# Engineering a nanobody against a helix-turn-helix regulator

The target was a helix-turn-helix transcriptional regulator, possibly a single domain of the full protein. Its binding site spanned helices and adjoining loops, combining charged side chains, accessible backbone groups and aromatic rings.

Target sequence: MQHRNLRAEMAREGITMVDLANFLNVRYATVNEKVNGKYRFYYDEALKIKNRFFPNQSLEYLFANDDSQSNTKESESHDYSAVR

Starting nanobody sequence: QVQLQESGGGLVQAGGSLRLSCTTSGRTRALLTMSWFRQAPGEEREFVGAIDLVDDKTDYADSVKGRFTISRDNAKNTFYLQMNSLKTEDTAVYYCAAARLRGTTDSEDYQYWGQGTQVTVSS

The predicted pose of the binder on its target:
């Protein structure tokens, strides 16, 4: 649910959730919930964040959810064993 | 961390012009407003003008409107104050300041400050 890549790039560039809140003119709690995937970013919000803070990263990369699925996931015990 | 360095101050006759520069360095992407403040001896620090780094809108104190212009050069990481039609009342130490907030004229909202540059306007 959370935007893992966005958080990684924020850490790399020293951008805080307070900075996003100030930039978007929204409350900190709202940004925190959106970054953690509880609520969605509007498209224009996501585009503003990308263009201002992470111009060299694609929107798809930054706002990818960590929910992605793979075929090996249907064999979860096998996948867990193989990864171990 | 952000570092600000002013330059361009000096002595100028009333009616003259001067351009101040402020060079920025460090992690500047979180900065949303850049401003100039000034302080004359024995006086409180006074807002002069600001530029919003998101939309480039400028705002000026009434005492300098029409005489002072803020601009920037992103390629040089430099922020300018063009001062025209200078008056003896403009004599002060001028400070460049930066905030992680938009649209603020309150000096308490500025987290980063330069050391200041002296402007002296002689009659």

Residues are numbered sequentially along each chain, without an antibody numbering scheme. The nanobody's binding loops, CDR1 to CDR3, met the target around Glu13, Asp19, Asn22, Phe23, Arg52 and Phe53. Each design added substitutions to the best sequence so far, called the incumbent. All structures and binding changes were computed, and none was measured.

## Design 1: R29Y/L32V/R102L

In CDR1, binder Arg29 hydrogen-bonded with target Arg52 and Phe53 and rested against Phe53 and Pro55. Binder Leu32 lay against target Asn22 and Phe23, which Arg102 in CDR3 only grazed.

The variant was predicted to be a weaker binder than the incumbent. It had no reliable placement on the target, so its contacts could not be read and no single substitution could be blamed.

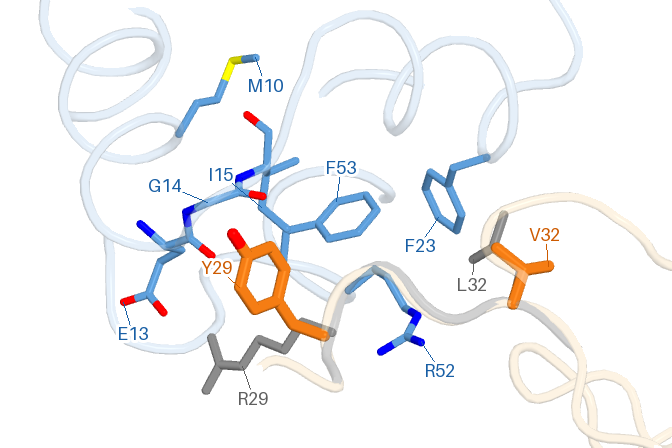
R29Y/L32V overlaid on the earlier pose near target Glu13, Phe23, Arg52 and Phe53, with old side chains gray, new ones orange and target residues blue. In every panel, a dashed line is a polar contact in that particular model; a bond that most other predictions lack is treated as absent in the text.

## Design 2: R29Q/A30I/V54W

Arg29 changed alongside smaller binder residues: Ala30, which sat against target Asp19, and Val54 in CDR2, which met target Phe23.

With these substitutions, the modelled association seemed to deteriorate. The binding geometry was uncertain, but bulkier side chains at positions 30 and 54 may have crowded the interface.

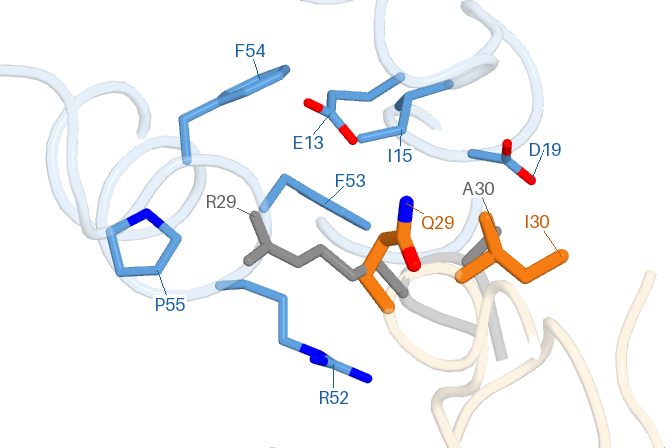
R29Q/A30I near target Glu13, Asp19, Arg52 and Phe53.

## Design 3: R27Q/L32I/R100H

Arg27 in CDR1 hydrogen-bonded to the backbone of target Glu13, while binder Leu32 covered target Asn22 and Phe23. Arg100 in CDR3 formed a salt bridge with target Asp19 and bonded through its own backbone to target Asn22.

If these substitutions went ahead, the incumbent was expected to remain the better binder. No dependable complex emerged. Histidine, shorter than arginine and mostly uncharged, would probably pair poorly with Asp19.

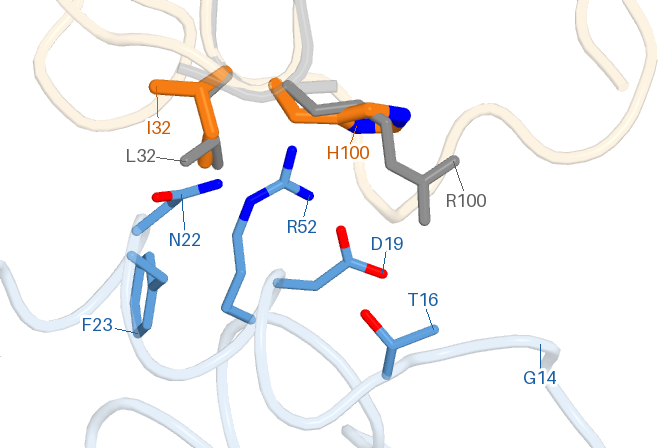
R100H/L32I overlaid on the earlier pose near target Asp19, Asn22 and Phe23.

## Design 4: R27E/R29Y

This design replaced the CDR1 arginines that engaged target Glu13 and the stretch around target Phe53.

The computed effect on binding was a reduction, and the variant's position was unresolved. Glutamate at binder position 27 may have been repelled by target Glu13, although R29Y could also have contributed.

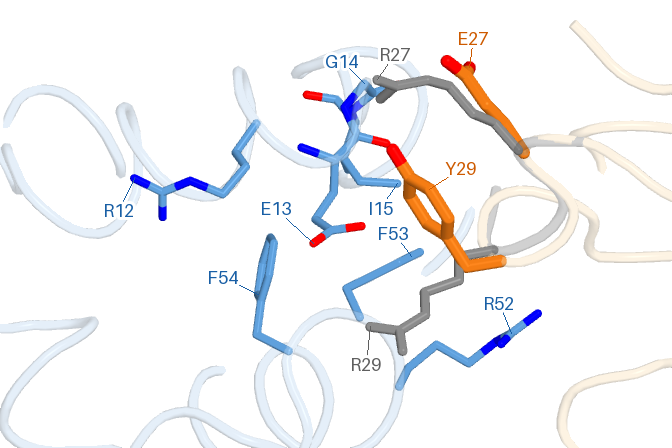
R27E/R29Y overlaid on the earlier pose near target Glu13, Arg52 and Phe53.

## Design 5: R27G/R100S

Small residues replaced the binder arginines that reached the backbone of target Glu13 and the carboxylate of target Asp19.

The prediction was that binding went down. No trustworthy arrangement was found, plausibly because neither glycine nor serine offers arginine's reach or charge.

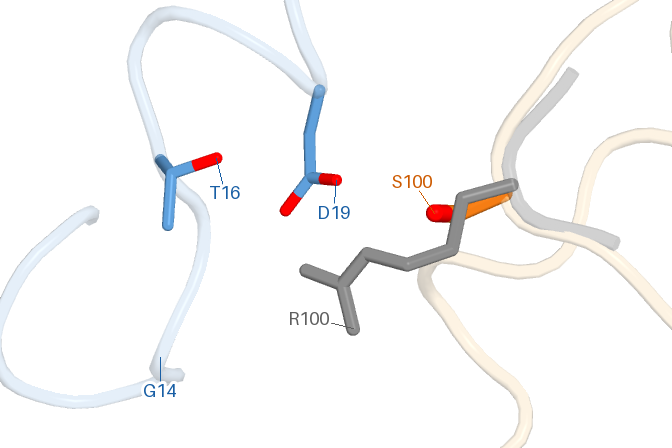
R100S near target Gly14, Thr16 and Asp19.

## Design 6: A30R/L53A/R100H

Binder Ala30 and Arg100 both contacted target Asp19, whereas Leu53 in CDR2 only brushed target Arg52.

Set against the incumbent, this variant was a weaker predicted binder, with no settled orientation. A new arginine at position 30 apparently could not stand in for the one removed from position 100, though L53A complicated that inference.

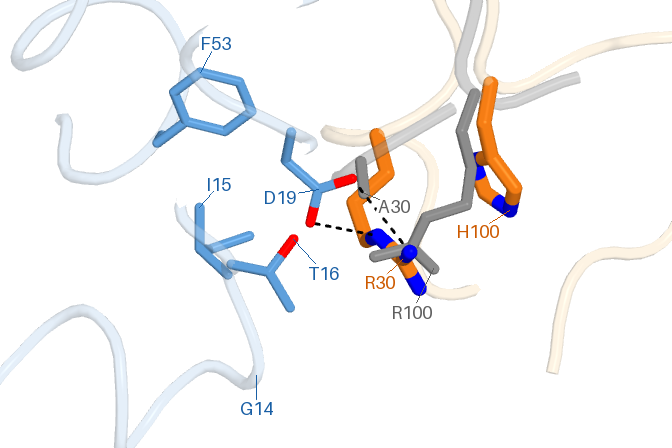
A30R/R100H near target Ile15, Asp19 and Phe53.

## Design 7: T28D/R100Q

Thr28 in CDR1 made marginal contact with target Arg52, and binder Arg100 supplied the salt bridge to target Asp19.

With T28D/R100Q, the computed association seemed to weaken, and contacts could not be assigned. Glutamine can hydrogen-bond but cannot form a salt bridge, again suggesting that charge mattered at position 100.

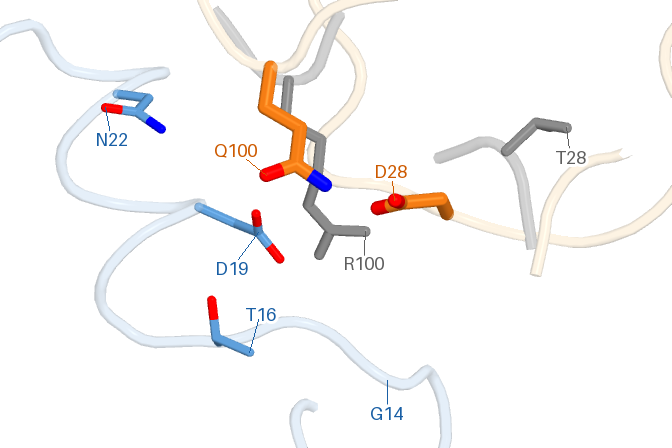
T28D/R100Q overlaid on the earlier pose near target Thr16, Asp19 and Asn22.

## Design 8: V54I/L101A

Binder Val54 leaned on target Phe23, and Leu101 in CDR3 on target Asn22.

If this pair went ahead, the incumbent was expected to be roughly matched, so the starting sequence stayed. Binder Ile54 kept the Phe23 contact and also reached target Arg52, while Ala101 nearly lost touch with Asn22. A small gain may have offset a small loss, or neither mattered much.

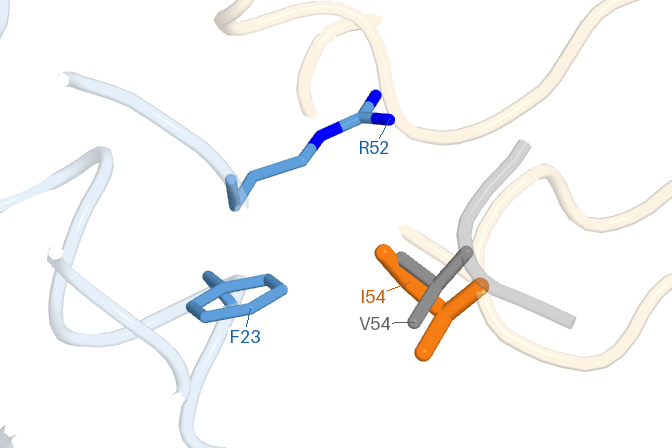
V54I near target Phe23 and Arg52.

## Design 9: R29S/M34I/R102Q

Binder Arg29 lay across target Phe53 and Pro55. Met34 in CDR1 had no persistent target contact, and binder Arg102 skimmed target Asn22 and Phe23.

The predicted effect, judged against the incumbent, was a reduction in binding. The complex was poorly defined. Losing Arg29, the most engaged of these residues, was a plausible cause.

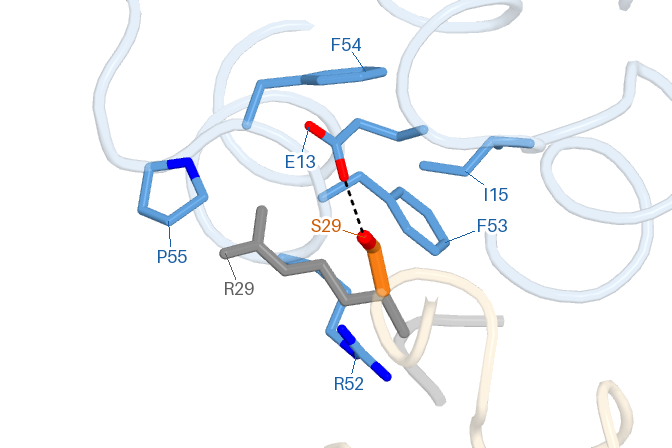
R29S near target Arg52, Phe53 and Pro55.

## Design 10: L31V/R102Q

Leu31 in CDR1 hydrogen-bonded through its backbone to target Arg52, while binder Arg102 sat at the fringe of target Asn22 and Phe23.

Here the prediction was that binding rose sharply, and the variant became the incumbent. Val31 kept the backbone bond, and Gln102 lightly touched Phe23. Binder Arg27 gained a hydrogen bond to the backbone of target Ala11 and contact with Gly14. Binder Arg29 now met target Glu13 but lost its hydrogen bonds to Arg52 and Phe53, and binder Leu32 left target Asn22.

Removing an unpaired charge or trimming the leucine may have let the loops settle differently, but the contacts did not explain so large a gain.

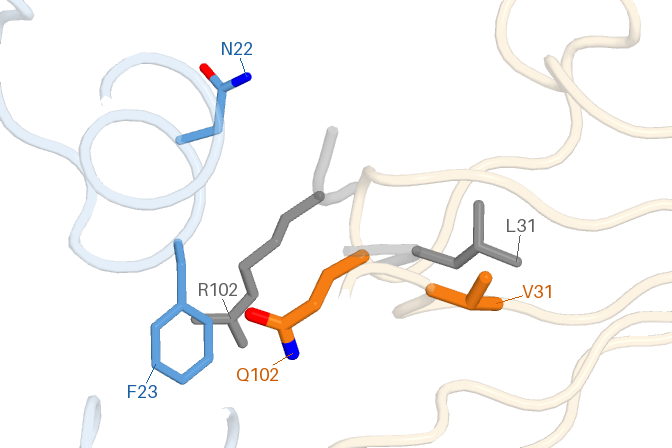
L31V/R102Q near target Asn22 and Phe23.

## Design 11: D52N/D106R

Neither binder Asp52 in CDR2 nor Asp106 in CDR3 contacted the target consistently.

The variant was predicted to be about equivalent to the new incumbent and was not kept. Neither replacement engaged the target. CDR1 shifted toward its starting contacts: Arg29 recovered its hydrogen bonds and Ala30 met target Asp19, while the contacts gained in design 10 disappeared.

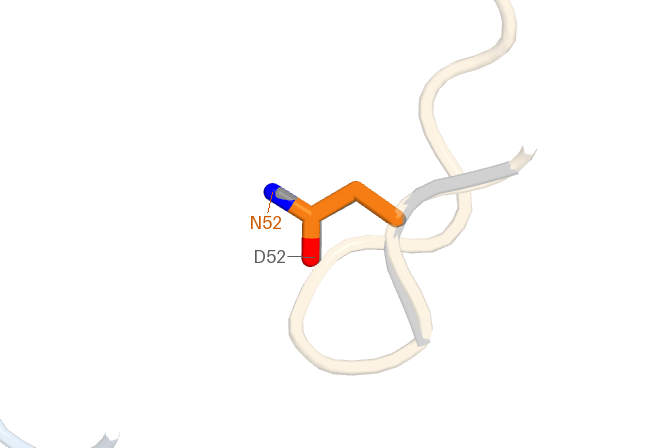
D52N, with the old binder overlaid on the new pose and no target residue close enough to draw.

## Design 12: V54W/R100T

Binder Val54 touched target Phe23. In this incumbent, binder Arg100 paired with target Asp19 and hydrogen-bonded to the backbone of Gly14.

With V54W/R100T, the modelled association seemed to deteriorate severely, leaving no credible bound structure. Threonine could not preserve the salt bridge, and tryptophan may have been too large where isoleucine had fitted.

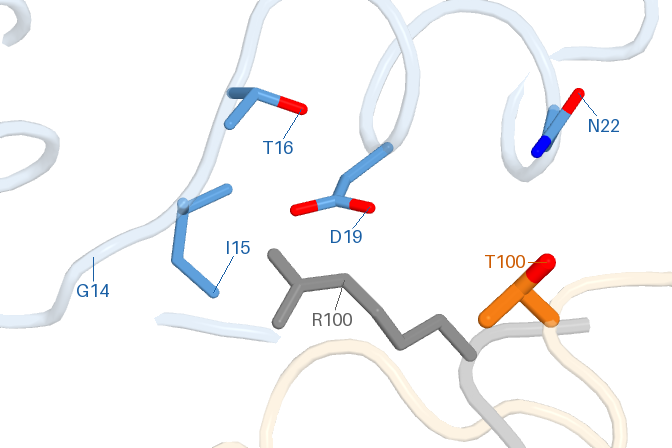
R100T near target Gly14, Asp19 and Asn22.

## Design 13: L53D/D106R

Binder Leu53 made only glancing contact with target Arg52, and binder Asp106 had no steady partner on the target.

If these changes went ahead, the incumbent was expected to stay the stronger binder. Yet Asp53 formed a salt bridge with target Arg52. Binder Arg29 regained its backbone bond to that residue, and binder Ala30 and Leu32 met target Asp19 and Asn22, respectively. The contacts gained in design 10 were lost, a cost the new charge pair perhaps did not cover.

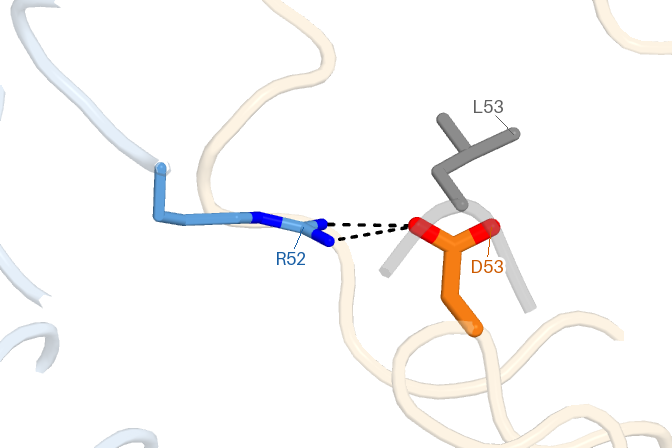
L53D beside target Arg52.

## Design 14: L53D/D55T

Binder Leu53, at the edge of target Arg52, now changed together with Asp55, a CDR2 residue lacking stable target contact.

The computed effect on binding was again a reduction. Asp53 paired with target Arg52, Thr55 found no partner, and CDR1 traded contacts as in design 13. The salt bridge appeared insufficient in this setting too.

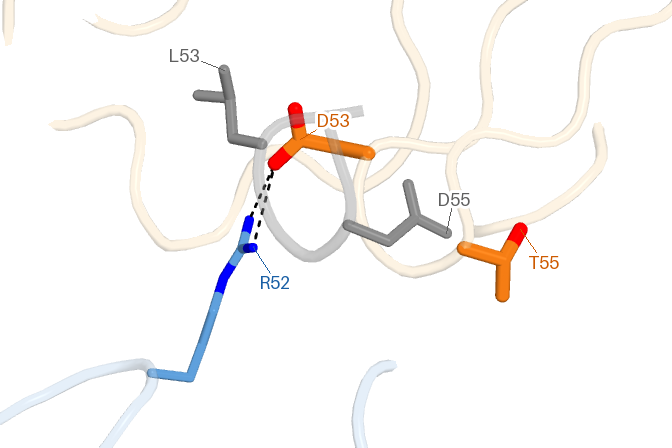
L53D/D55T near target Arg52.

## Design 15: D52N/L53D/D55T

This design combined the CDR2 substitutions of designs 11 and 14. Of binder Asp52, Leu53 and Asp55, only the leucine had even a light contact, with target Arg52.

The prediction was that binding went up, and the variant became the incumbent. The Asp53 salt bridge and the CDR1 changes matched design 14, and neither Asn52 nor Thr55 steadily touched the target, so these contacts did not explain the difference.

Only D52N separated the two designs, although it had brought no evident benefit in design 11. Neutralizing binder position 52 may have relieved repulsion with the adjacent Asp53, allowing the salt bridge to pay off.

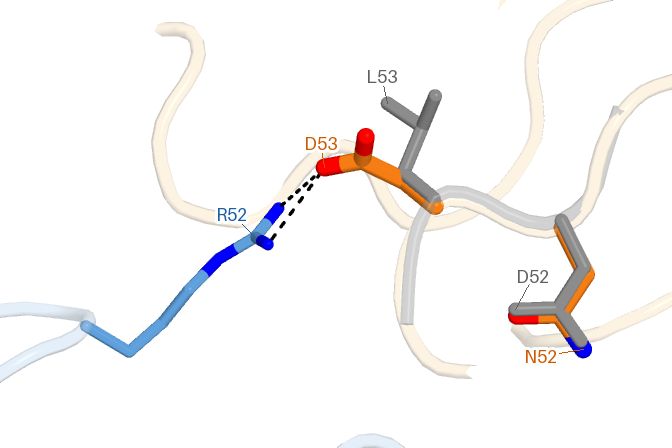
D52N/L53D near target Arg52, with the old binder overlaid on the new pose.

## Design 16: R27H/L101H/Q102S

In the incumbent, binder Arg27 hydrogen-bonded to the backbone of target Arg12 and lay against Glu13. Binder Leu101 rested on target Asn22, and binder Gln102 now bonded to the backbone of target Asn22 and Phe23.

The variant was predicted to be a far weaker binder and was discarded. His27 and Ser102 made no lasting target contact, and His101 scarcely reached Asn22. The shorter side chains at positions 27 and 102 probably could not span the gap to the target backbone.

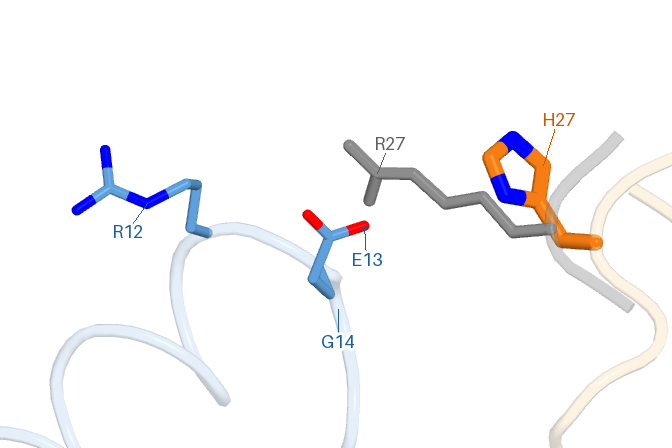
R27H near target Arg12, Glu13 and Gly14.

## What the target wants from a binder

The best sequence was design 15, carrying L31V/D52N/L53D/D55T/R102Q. It was predicted to bind far better than the start, with moderate confidence in its modelled interface.

Final sequence: QVQLQESGGGLVQAGGSLRLSCTTSGRTRAVLTMSWFRQAPGEEREFVGAINDVTDKTDYADSVKGRFTISRDNAKNTFYLQMNSLKTEDTAVYYCAAARLQGTTDSEDYQYWGQGTQVTVSS

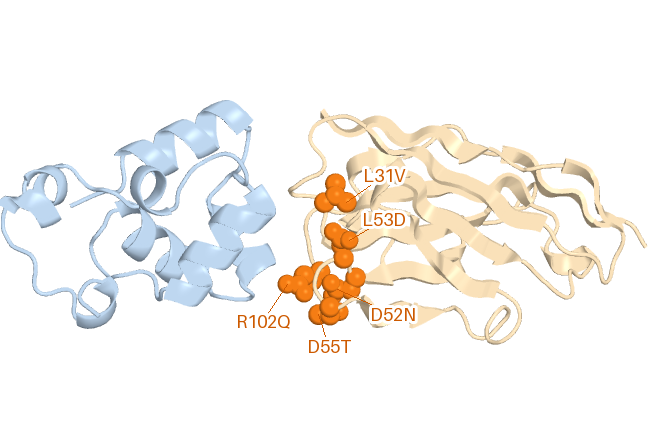
The final complex, with the target pale blue, the binder pale orange and side chains differing from the start as orange spheres.

The predictions favored arginine at binder positions 27, 29 and 100, serving the target backbone near Glu13, the Phe53 and Pro55 surface, and Asp19, respectively. Every design that replaced one fared worse, though always alongside other substitutions. Modest aliphatic side chains suited the packing positions: binder Ala30 against target Asp19, and binder Leu32, Val54 and Leu101 around target Asn22 and Phe23.

The predicted gains came in combinations. One joined binder Val31 with Gln102, a neutral amide that ultimately reached the target backbone. The other placed binder Asp53 opposite target Arg52, with neutral residues at binder positions 52 and 55. The predictions argued against adding that aspartate while keeping binder Asp52 and, less directly, against tryptophan at position 54 or bulky residues at position 30.